A binder for the leucyl/phenylalanyl-tRNA--protein transferase of Acidimicrobiia faces a chemically mixed surface. Methionines and aromatic rings lie among charged side chains and proline-rich loops, so covering the nonpolar groups risks depriving their polar neighbors of water. Every structure and effect described here is computed, and no binding was measured.

Target: MRHRSESQHWRFPPITELPAPVEMIRVPADLSVDSLLTAYRAGYFPMPIRRRVAWFSPNPRGIFLPGHIRITKSLERSMRRFEIRIDTAFAEVITACGDPARPLGWINRAIIESFTALHHDGHAHSIEAWDEEGLAGGLYGVSIGGFFAGESMFHRRTDASKAALAALDTIMQTIPGGLIDTQWTTDHLVSLGAFDVTRNDYAALLTAALEQPTPSQFGHLS

Starting binder: GYQGSLLFRDQLLKVILAVAESLSDDVRKEAEDLRKRAKKLLAIDKFDEDDFKEFDSLQDSFWDFVEDNQEELDKNGIPVLINYD

Co-folded model of the target and the binder:
């Protein structure tokens, strides 16, 4: 997965070698498909900061383990209102996850363009909850083998983003050693079963997940 | 709930705040400005246009601060940028 053939004085350092308090690095990687995939495989994700990209590896790191997302009976019932679709509205999902106050500002545009390119490459996917009124909510993220980085989610109707997350959990639990990355936890994500691991533990989980096959729902679907 | 650009925004502000709260006398005044601005923005649920302008300005200030003080930040083990240029 490498297209950098020029002489280089940089690469993504192993996240296990970062001093414990360091959660962000600067390398001259861009937001190309190849750079994004290299970064995610190495345990980093991008955050555009003005005209530059910072590459993050939090310590601790938030995760879900597939099969452990907390689904109550009430949520199960609520979710029956929605039809789950995958990759039918990626552009609408990623746009809806953007900041509504600056819908096509530089940061939103850079994220949309780069992750849309990743989607066309087959490594970014949307999981969408639909009802009779249309797209009710969804999430998008990066898929590599048994690894899925949940980038963002939104909802227009109650529980629609949770329905998309539950569908992600079902998909990912078909993969032994699958891993769902949340970057950080929030109280809401913790209530759904997310938890923090050390960055060293994340590195081990990520390595194992990357060795697994991609779920058939995310393979070379178009 | 979890939301994409809001989550990134809040986490970046928390990083800025953590850096600002952990520094020596030589950089404390500049770091105090970053701290106050980050705390103010973290308290806002929905940004208006002026809040976005301030967020942009704070990001520039933070980036300049980190670049100007990399050695001091590294020495104190503060959760900041390692520059691999």
């Amino acid at each position: 997965m490498r297209h950098r053939s020029e002489s280089q004085h940089w690469r993504f350092p192993p996240i296990t070698e970062l001093p414990a308090p360091v959660e962000m690095i600067r390398v001259p990687a861009d937001l190309s498909v190849d750079s994004l995939l290299t970064a995610y495989r190495a345990g980093y994700f991008p955050m555009p900061i003005r005209r530059r990209v910072a590459w993050f590896s939090p310590n601790p790191r938030g995760i879900f383990l597939p099969g452990h997302i907390r689904i109550t009976k009430s949520l199960e019932r609520s979710m029956r209102r929605f039809e789950i679709r995958i990759d039918t509205a990626f552009a609408e999902v990623i746009t809806a996850c953007g900041d509504p106050a600056r819908p096509l500002g530089w940061i939103n545009r850079a994220i949309i363009e780069s992750f849309t390119a990743l989607h066309h490459d087959g490594h970014a996917h949307s999981i969408e909850a639909w009802d009779e009124e249309g797209l009710a909510g969804g999430l998008y993220g990066v898929s590599i083998g048994g690894f899925f980085a949940g980038e963002s989610m939104f909802h227009r109707r109650t529980d629609a983003s949770k329905a998309a997350l539950a569908a992600l959990d079902t998909i990912m639990q078909t993969i032994p050693g699958g891993l769902i990355d949340t970057q950080w936890t929030t109280d809401h994500l913790v209530s759904l079963g997310a938890f923090d691991v050390t960055r060293n533990d994340y590195a081990a989980l990520l390595t194992a997940a990357l060795e697994q096959p991609t779920p058939s729902q995310f393979g070379h679907l178009s | 709930g979890y939301q994409g650009s809001l989550l990134f925004r809040d986490q970046l502000l928390k990083v800025i705040l953590a850096v600002a709260e952990s520094l020596s006398d030589d950089v404390r005044k500049e770091a105090e400005d970053l701290r106050k601005r980050a705390k103010k923005l973290l308290a806002i649920d929905k940004f208006d246009e002026d809040d976005f302008k301030e967020f942009d300005s704070l990001q520039d200030s933070f980036w300049d601060f980190v670049e100007d003080n990399q050695e001091e930040l590294d020495k104190n083990g503060i959760p900041v940028l390692i520059n691999y240029d």

Helices 1 and 3 and the C-terminal loop of this 85-residue binder meet the target. Each variant is made from the template, the best design so far. Residues belong to the binder unless assigned to the target.

L7N/E49W/F52L/F62H replaces Leu7, Phe52 and Phe62, which rest on target Thr186, Ala101 and Met24 respectively, and Glu49, which grazes target Arg102. It is predicted to make a much poorer binder. No reliable pose emerges, though shrinking the nonpolar contacts is a plausible cause.

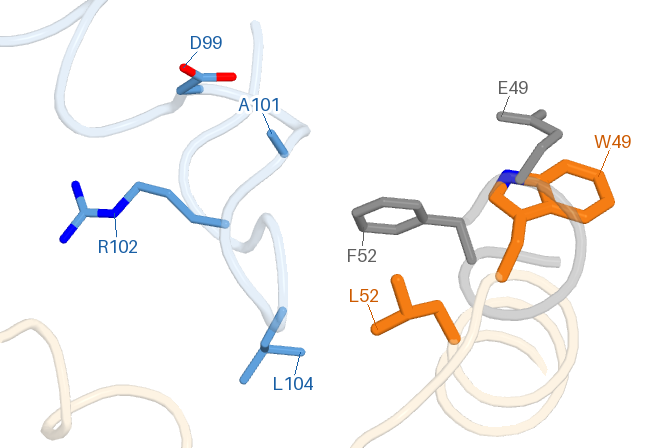
F52L and E49W near target Asp99, Ala101 and Arg102, with old side chains gray, new ones orange and target residues blue. These views use one predicted model apiece and draw its polar contacts as dashes; the discussion ignores those that don't recur across predictions.

In F8W/Q11V/Q59F/F62L, the outgoing Phe8 touches target Met47 and Trp184, Gln11 hydrogen-bonds to that tryptophan, Gln59 to the backbone of target Arg50, and Phe62 covers target Met24. This variant is predicted to bind less tightly than the template. Its placement is uncertain, but neither valine nor phenylalanine can supply those side-chain hydrogen bonds.

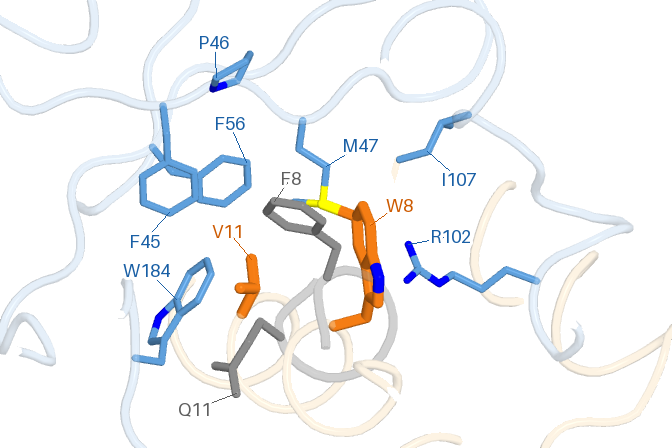
F8W and Q11V near target Met47, Phe56 and Trp184.

R9Q/Q11M changes Arg9, which has no steady partner, and Gln11, bonded to target Trp184. Predicted affinity decreases. The pose is again unresolved, although the repeated loss suggests that position 11 prefers a polar group.

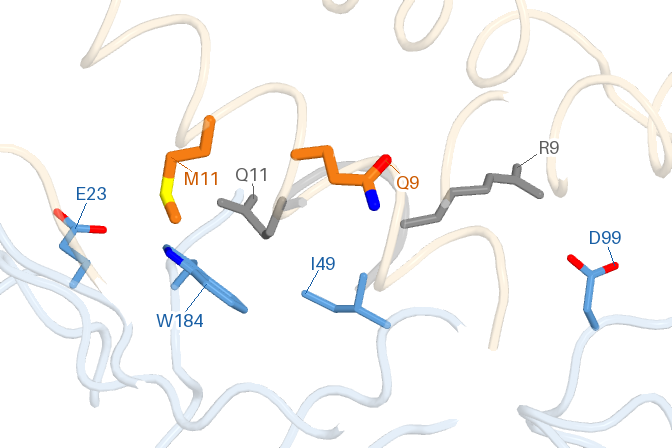
Q11M and R9Q, laid onto the earlier pose, near target Glu23 and Trp184.

V15R/W63F replaces Val15, lying on target Phe56, and Trp63, spanning target Arg26, Ile49, Arg52 and Ala54. This form is expected to grip more tightly and becomes the template. In a shifted pose, Arg15 forms a salt bridge with target Glu23, while Phe63 settles among target Met24, Met47, Ile49, Ala54 and Phe56. Charge pairing and a better-fitting ring may both contribute.

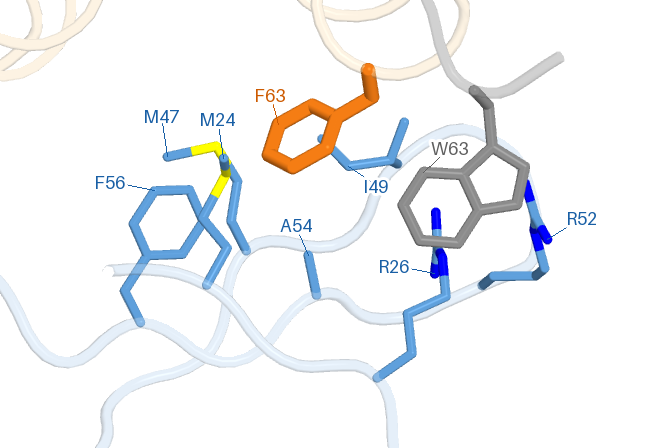
W63F among target Met24, Met47, Ile49 and Phe56.

G4F/R15N/I78Y/N83V alters Gly4 and Ile78, which skim target Trp184 and Pro21 respectively, Arg15, paired with target Glu23, and Asn83, against target Arg26. The prediction is a loss in affinity. The binder shifts, Phe4 reaches target Phe45 and Met47, Tyr78 covers the proline, and Val83 meets target Pro13 and Val27. The added packing apparently cannot offset losses such as the salt bridge, which neutral Asn15 cannot form.

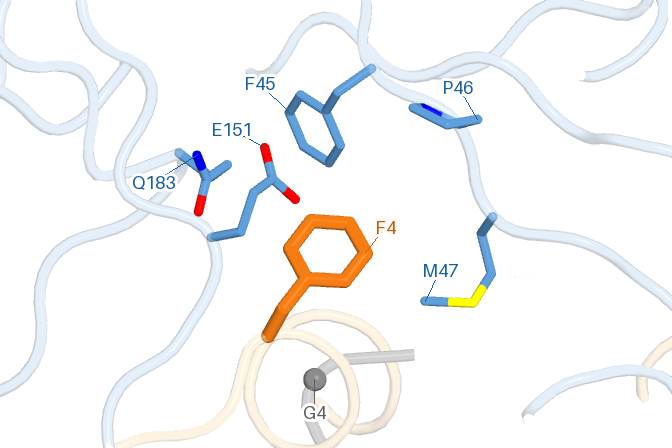
G4F near target Phe45, Met47 and Gln183, with the old binder laid onto the new pose.

L81S/N83D exchanges Leu81, on target Met24 and Ile25, and Asn83, on target Arg26. The pair is predicted to be detrimental. Asp83 stays against the arginine without a salt bridge, and Ser81 retains only the methionine as the pose moves. Serine probably offers too little nonpolar surface.

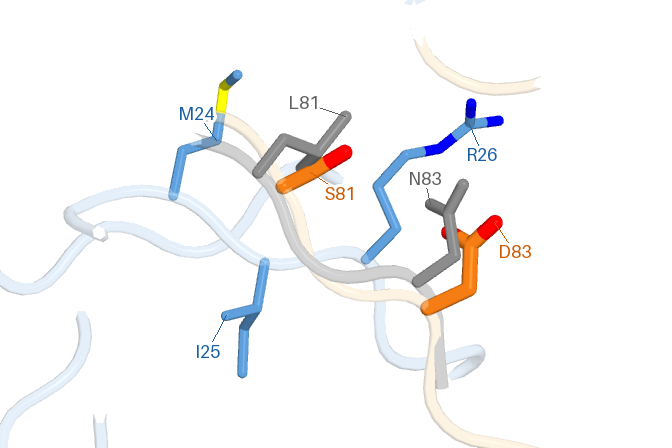
L81S and N83D beside target Met24, Ile25 and Arg26.

F62Q/F63L removes the Phe62 ring from target Met24 and the Phe63 ring from the patch around target Ile49. The predicted result is a much poorer binder, with no dependable pose. Aromatic bulk may matter here, though the two positions cannot be separated.

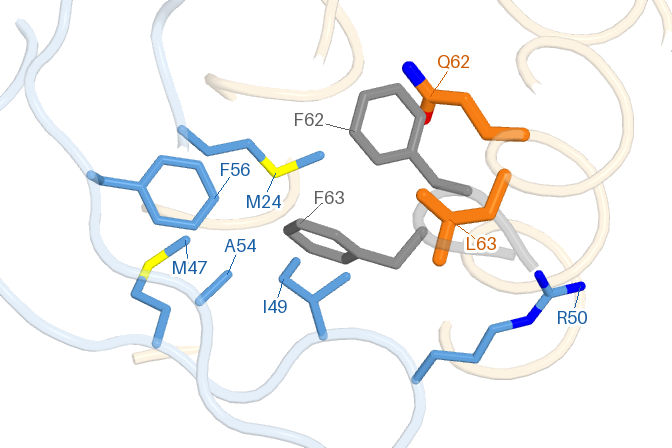
F63L and F62Q near target Met24, Ile49 and Phe56.

G4Y/S5V/P79I/D85Q changes Gly4 and Ser5 beside target Trp184, Pro79 on target Pro21 and Val22, and Asp85, which brushes target Arg26. The variant is expected to bind far less tightly. Tyr4 finds target Phe45, Val5 target Met47 and Ile79 target Pro19, while Gln85 makes only glancing contacts. As with Phe4, the pose shifts and Phe63 leaves target Met47, so bulk at position 4 may displace the binder.

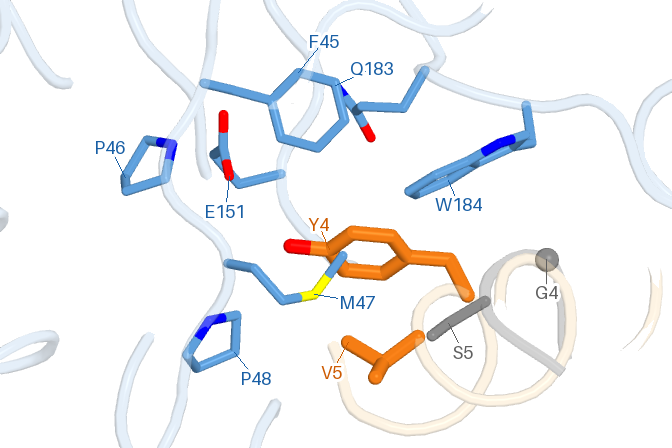
G4Y and S5V near target Phe45, Met47 and Trp184.

S5G/D64A trims Ser5, against target Trp184, and Asp64, salt-bridged to target Arg50. Computed affinity is essentially unchanged, and the template stays. Neither new residue has a steady partner, suggesting that both contacts are dispensable in this pose.

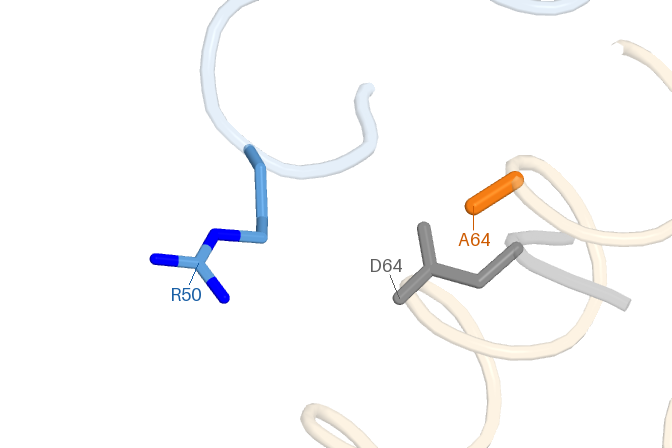
D64A beside target Arg50.

R9M/L12Q/S57D/Q59E replaces Arg9 and Ser57, both without steady contacts, Leu12, just reaching target Met24, and Gln59, on target Met47 and Ile49. This form is predicted to grip far more tightly and is carried forward. The pose shifts: Gln12 hydrogen-bonds to the backbone of target Pro21, and Gln11 to target Glu23 and the backbone of target Asn59. Met9 and Asp57 remain unengaged and Glu59 makes only light contact, so the polar network on helix 1 is the likeliest explanation, though no substitution is isolated.

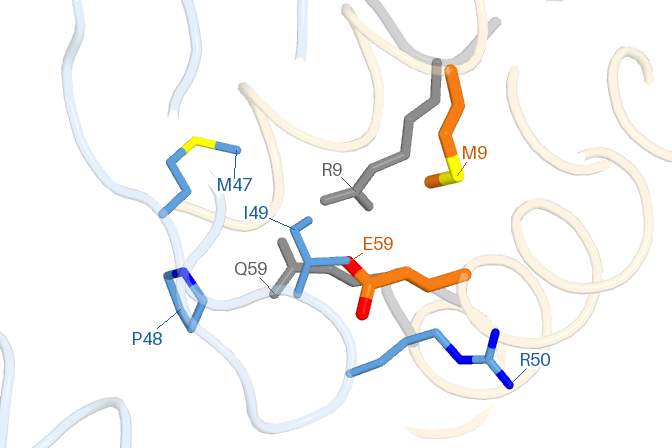
Q59E and R9M, with target Met47, Ile49 and Arg50.

S5A/R15L/E59Q/L81A alters Ser5 and Glu59, both lightly touching target Ile49, Leu81 on target Met24, and Arg15, which bonds to target Glu23 and the backbones of target Pro21 and Asn59. The modelled outcome is a loss in affinity. Gln59 gains a hydrogen bond to the backbone of target Arg50, and Ala81 keeps its contact. Leu15, however, retains only packing on the proline, and Gln11 loses its hydrogen bonds, suggesting that Arg15 supports the wider network.

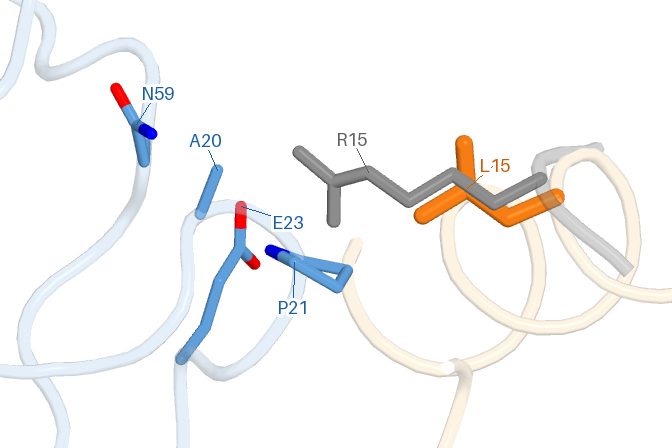
R15L near target Pro21, Glu23 and Asn59.

S5A/Q11R/I78V/N83D changes Gln11, bonded to target Glu23 and Asn59, along with Ser5, Ile78 and Asn83, which graze target Ile49, Pro21 and Arg26 respectively. The combination is predicted to be beneficial and becomes the template. Arg11 forms a salt bridge with target Glu23 and a hydrogen bond to the backbone of target Pro60, while Asp83 pairs with target Arg26. Ala5 and Val78 remain marginal, so charge complementarity probably explains the gain. Asp83 made no such bridge alongside Ser81, so its value may depend on context.

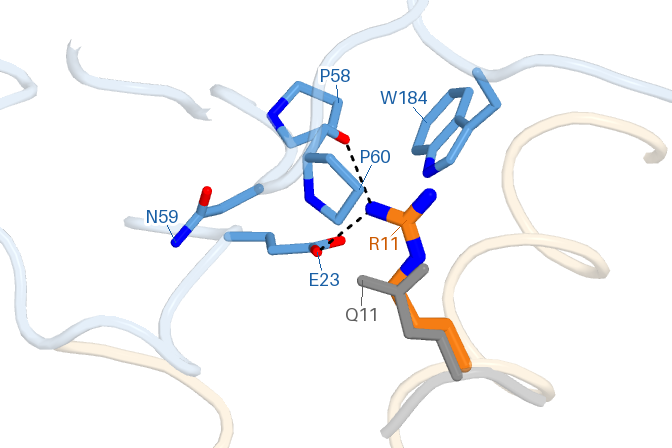
Q11R near target Glu23, Asn59 and Pro60.

A5Y/R15T/G77I/Y84M replaces the marginal Ala5 and Gly77, Arg15 in its polar network, and Tyr84, which lies against target Trp10, Pro13, Ile25 and Val27. A much poorer binder is predicted. Tyr5 gains packing on target Met47 and Ile49, but Thr15 keeps only target Pro21, and Met84 only target Trp10, losing the backbone hydrogen bond to target Arg26. Two anchors seem to weaken together.

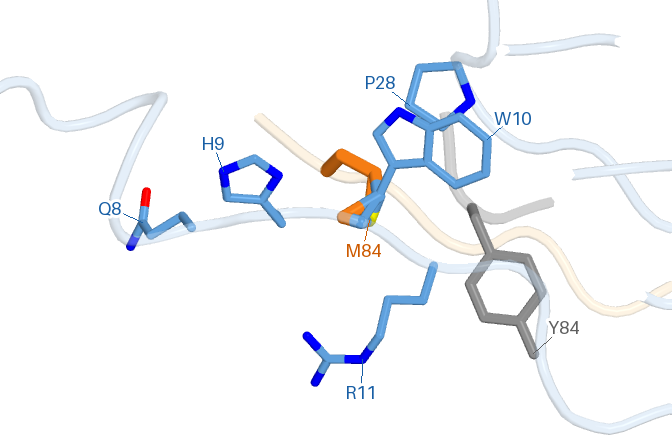
Y84M near target Trp10 and Pro28, with the old binder laid onto the new pose.

Q12N/L81F shortens Gln12, bonded to the backbone of target Pro21, and enlarges Leu81, on target Met24. The variant is predicted to bind about as tightly as the template, which is retained. Asn12 loses the bond, while Phe81 extends to target Arg26. The effects may be small or may cancel.

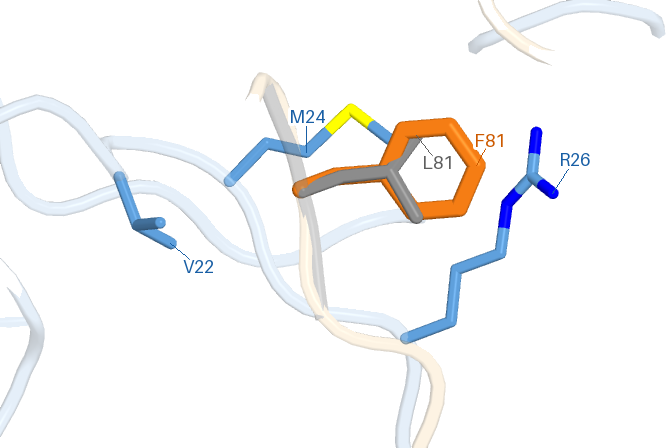
L81F beside target Val22, Met24 and Arg26.

A5V/F8V/R15D/F52Y changes the lightly engaged Ala5, Phe8 on target Glu23, Met24 and Phe56, Arg15 at that same glutamate, and Phe52 on target Asp99, Ala101 and Arg102. Modelled affinity falls. Tyr52 adds a hydrogen bond to target Asp99, but Val8 loses the methionine and Asp15 has no steady partner. The glutamate probably repels the new carboxylate.

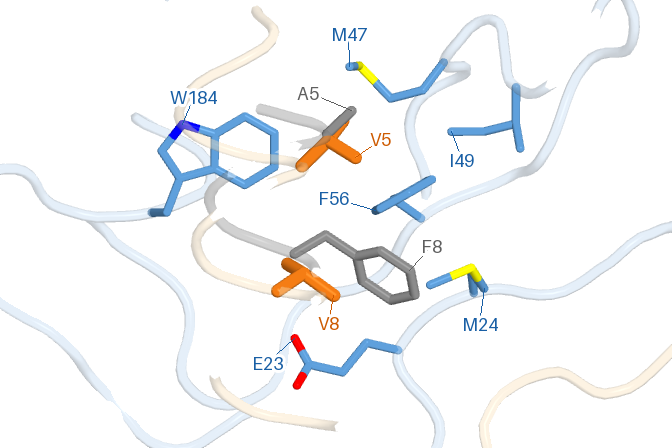
F8V and A5V near target Met24, Ile49 and Phe56.

E59I/L81M replaces Glu59, which now rests on target Ile49 and Arg50 and bonds to the latter's backbone, and Leu81, on target Met24. This form is expected to grip about as tightly and is not adopted. Ile59 keeps only packing on the arginine, while Met81 adds target Arg26. The acid at position 59 appears inessential.

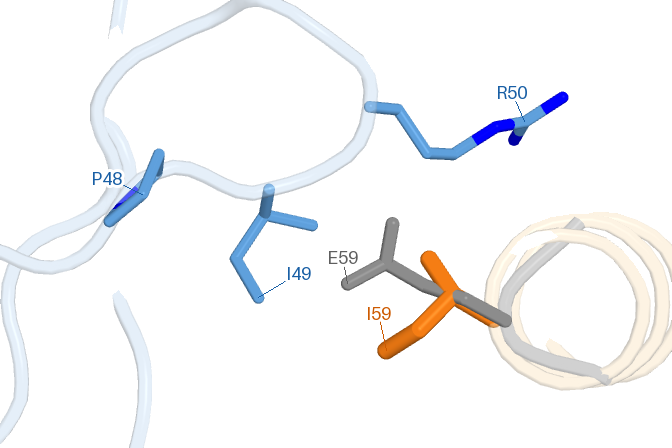
E59I beside target Pro48, Ile49 and Arg50.

F8Y/D64G/L81Q/Y84K alters Phe8 and Leu81, both touching target Met24, Asp64, paired with target Arg50, and Tyr84, in the patch around target Trp10. A loss in affinity is computed. Tyr8 keeps the same partners, but Gln81 loosens, and Gly64 and Lys84 disengage. Since removing Asp64 was tolerated earlier, lost nonpolar packing in the loop is the stronger suspect.

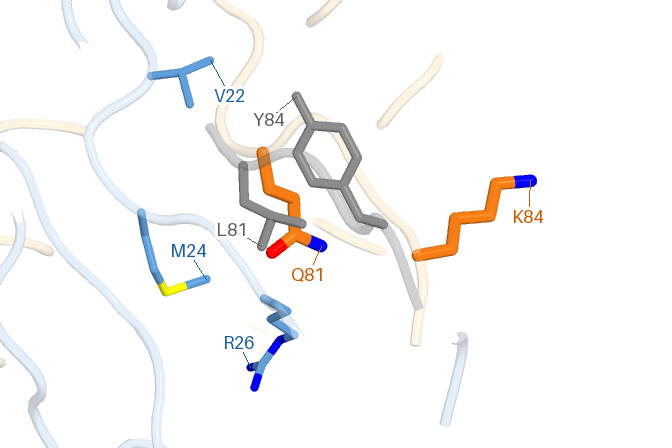
Y84K and L81Q, with target Val22, Met24 and Arg26 and the old binder laid onto the new pose.

F8V/D85S replaces Phe8, on target Glu23, Met24 and Phe56, and Asp85, salt-bridged to target Arg52. It is predicted to be strongly detrimental. Val8 touches target Phe56 and Trp184 but loses the other partners, and Ser85 forfeits the bridge. As in the earlier Val8 variant, Arg11 loses its bond to target Pro60, hinting that the ring helps seat helix 1.

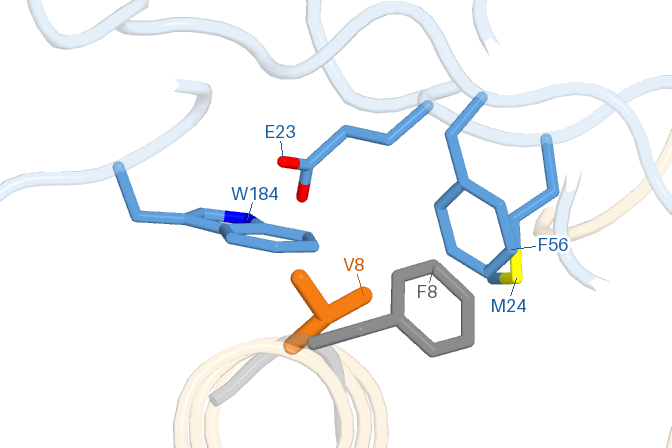
F8V among target Glu23, Met24, Phe56 and Trp184.

The best design overall carries S5A/R9M/Q11R/L12Q/V15R/S57D/Q59E/W63F/I78V/N83D. It is predicted to bind far better than the starting binder, with a confidently modelled interface.

Final binder: GYQGALLFMDRQLKRILAVAESLSDDVRKEAEDLRKRAKKLLAIDKFDEDDFKEFDDLEDSFFDFVEDNQEELDKNGVPVLIDYD

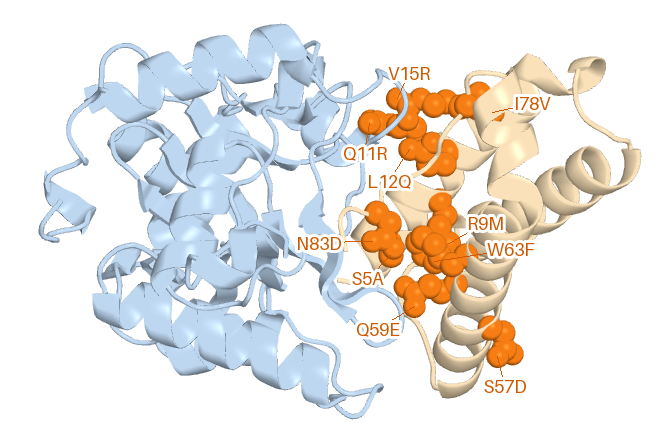
The final complex, with the target pale blue, the binder pale orange and side chains that differ from the start as orange spheres.

The predictions favor aromatic anchors flanked by matched charges, although most evidence comes from combined substitutions. Helix 1 is best served by phenylalanine at 8, over target Met24 and Phe56, and arginines at 11 and 15, which pair with target Glu23 and join Gln12 in bonding to the nearby backbone. On helix 3, Phe63 covers target Met24 and Ile49, Phe52 rests by target Ala101, and Asp56 and Asp60 meet target Arg102 and Arg50. The loop lies along the target backbone through Ile82 and Tyr84, and favors a sizeable nonpolar residue at 81, the tyrosine ring at 84, and acids at 83 and 85 facing target Arg26 and Arg52. Positions 59 and 64 appear more forgiving. The changes to avoid are those that accompany predicted losses: bulk at 4, nonpolar residues at 11, removal of arginine at 15, small or polar residues at 81, and loss of the rings at 8, 63 or 84.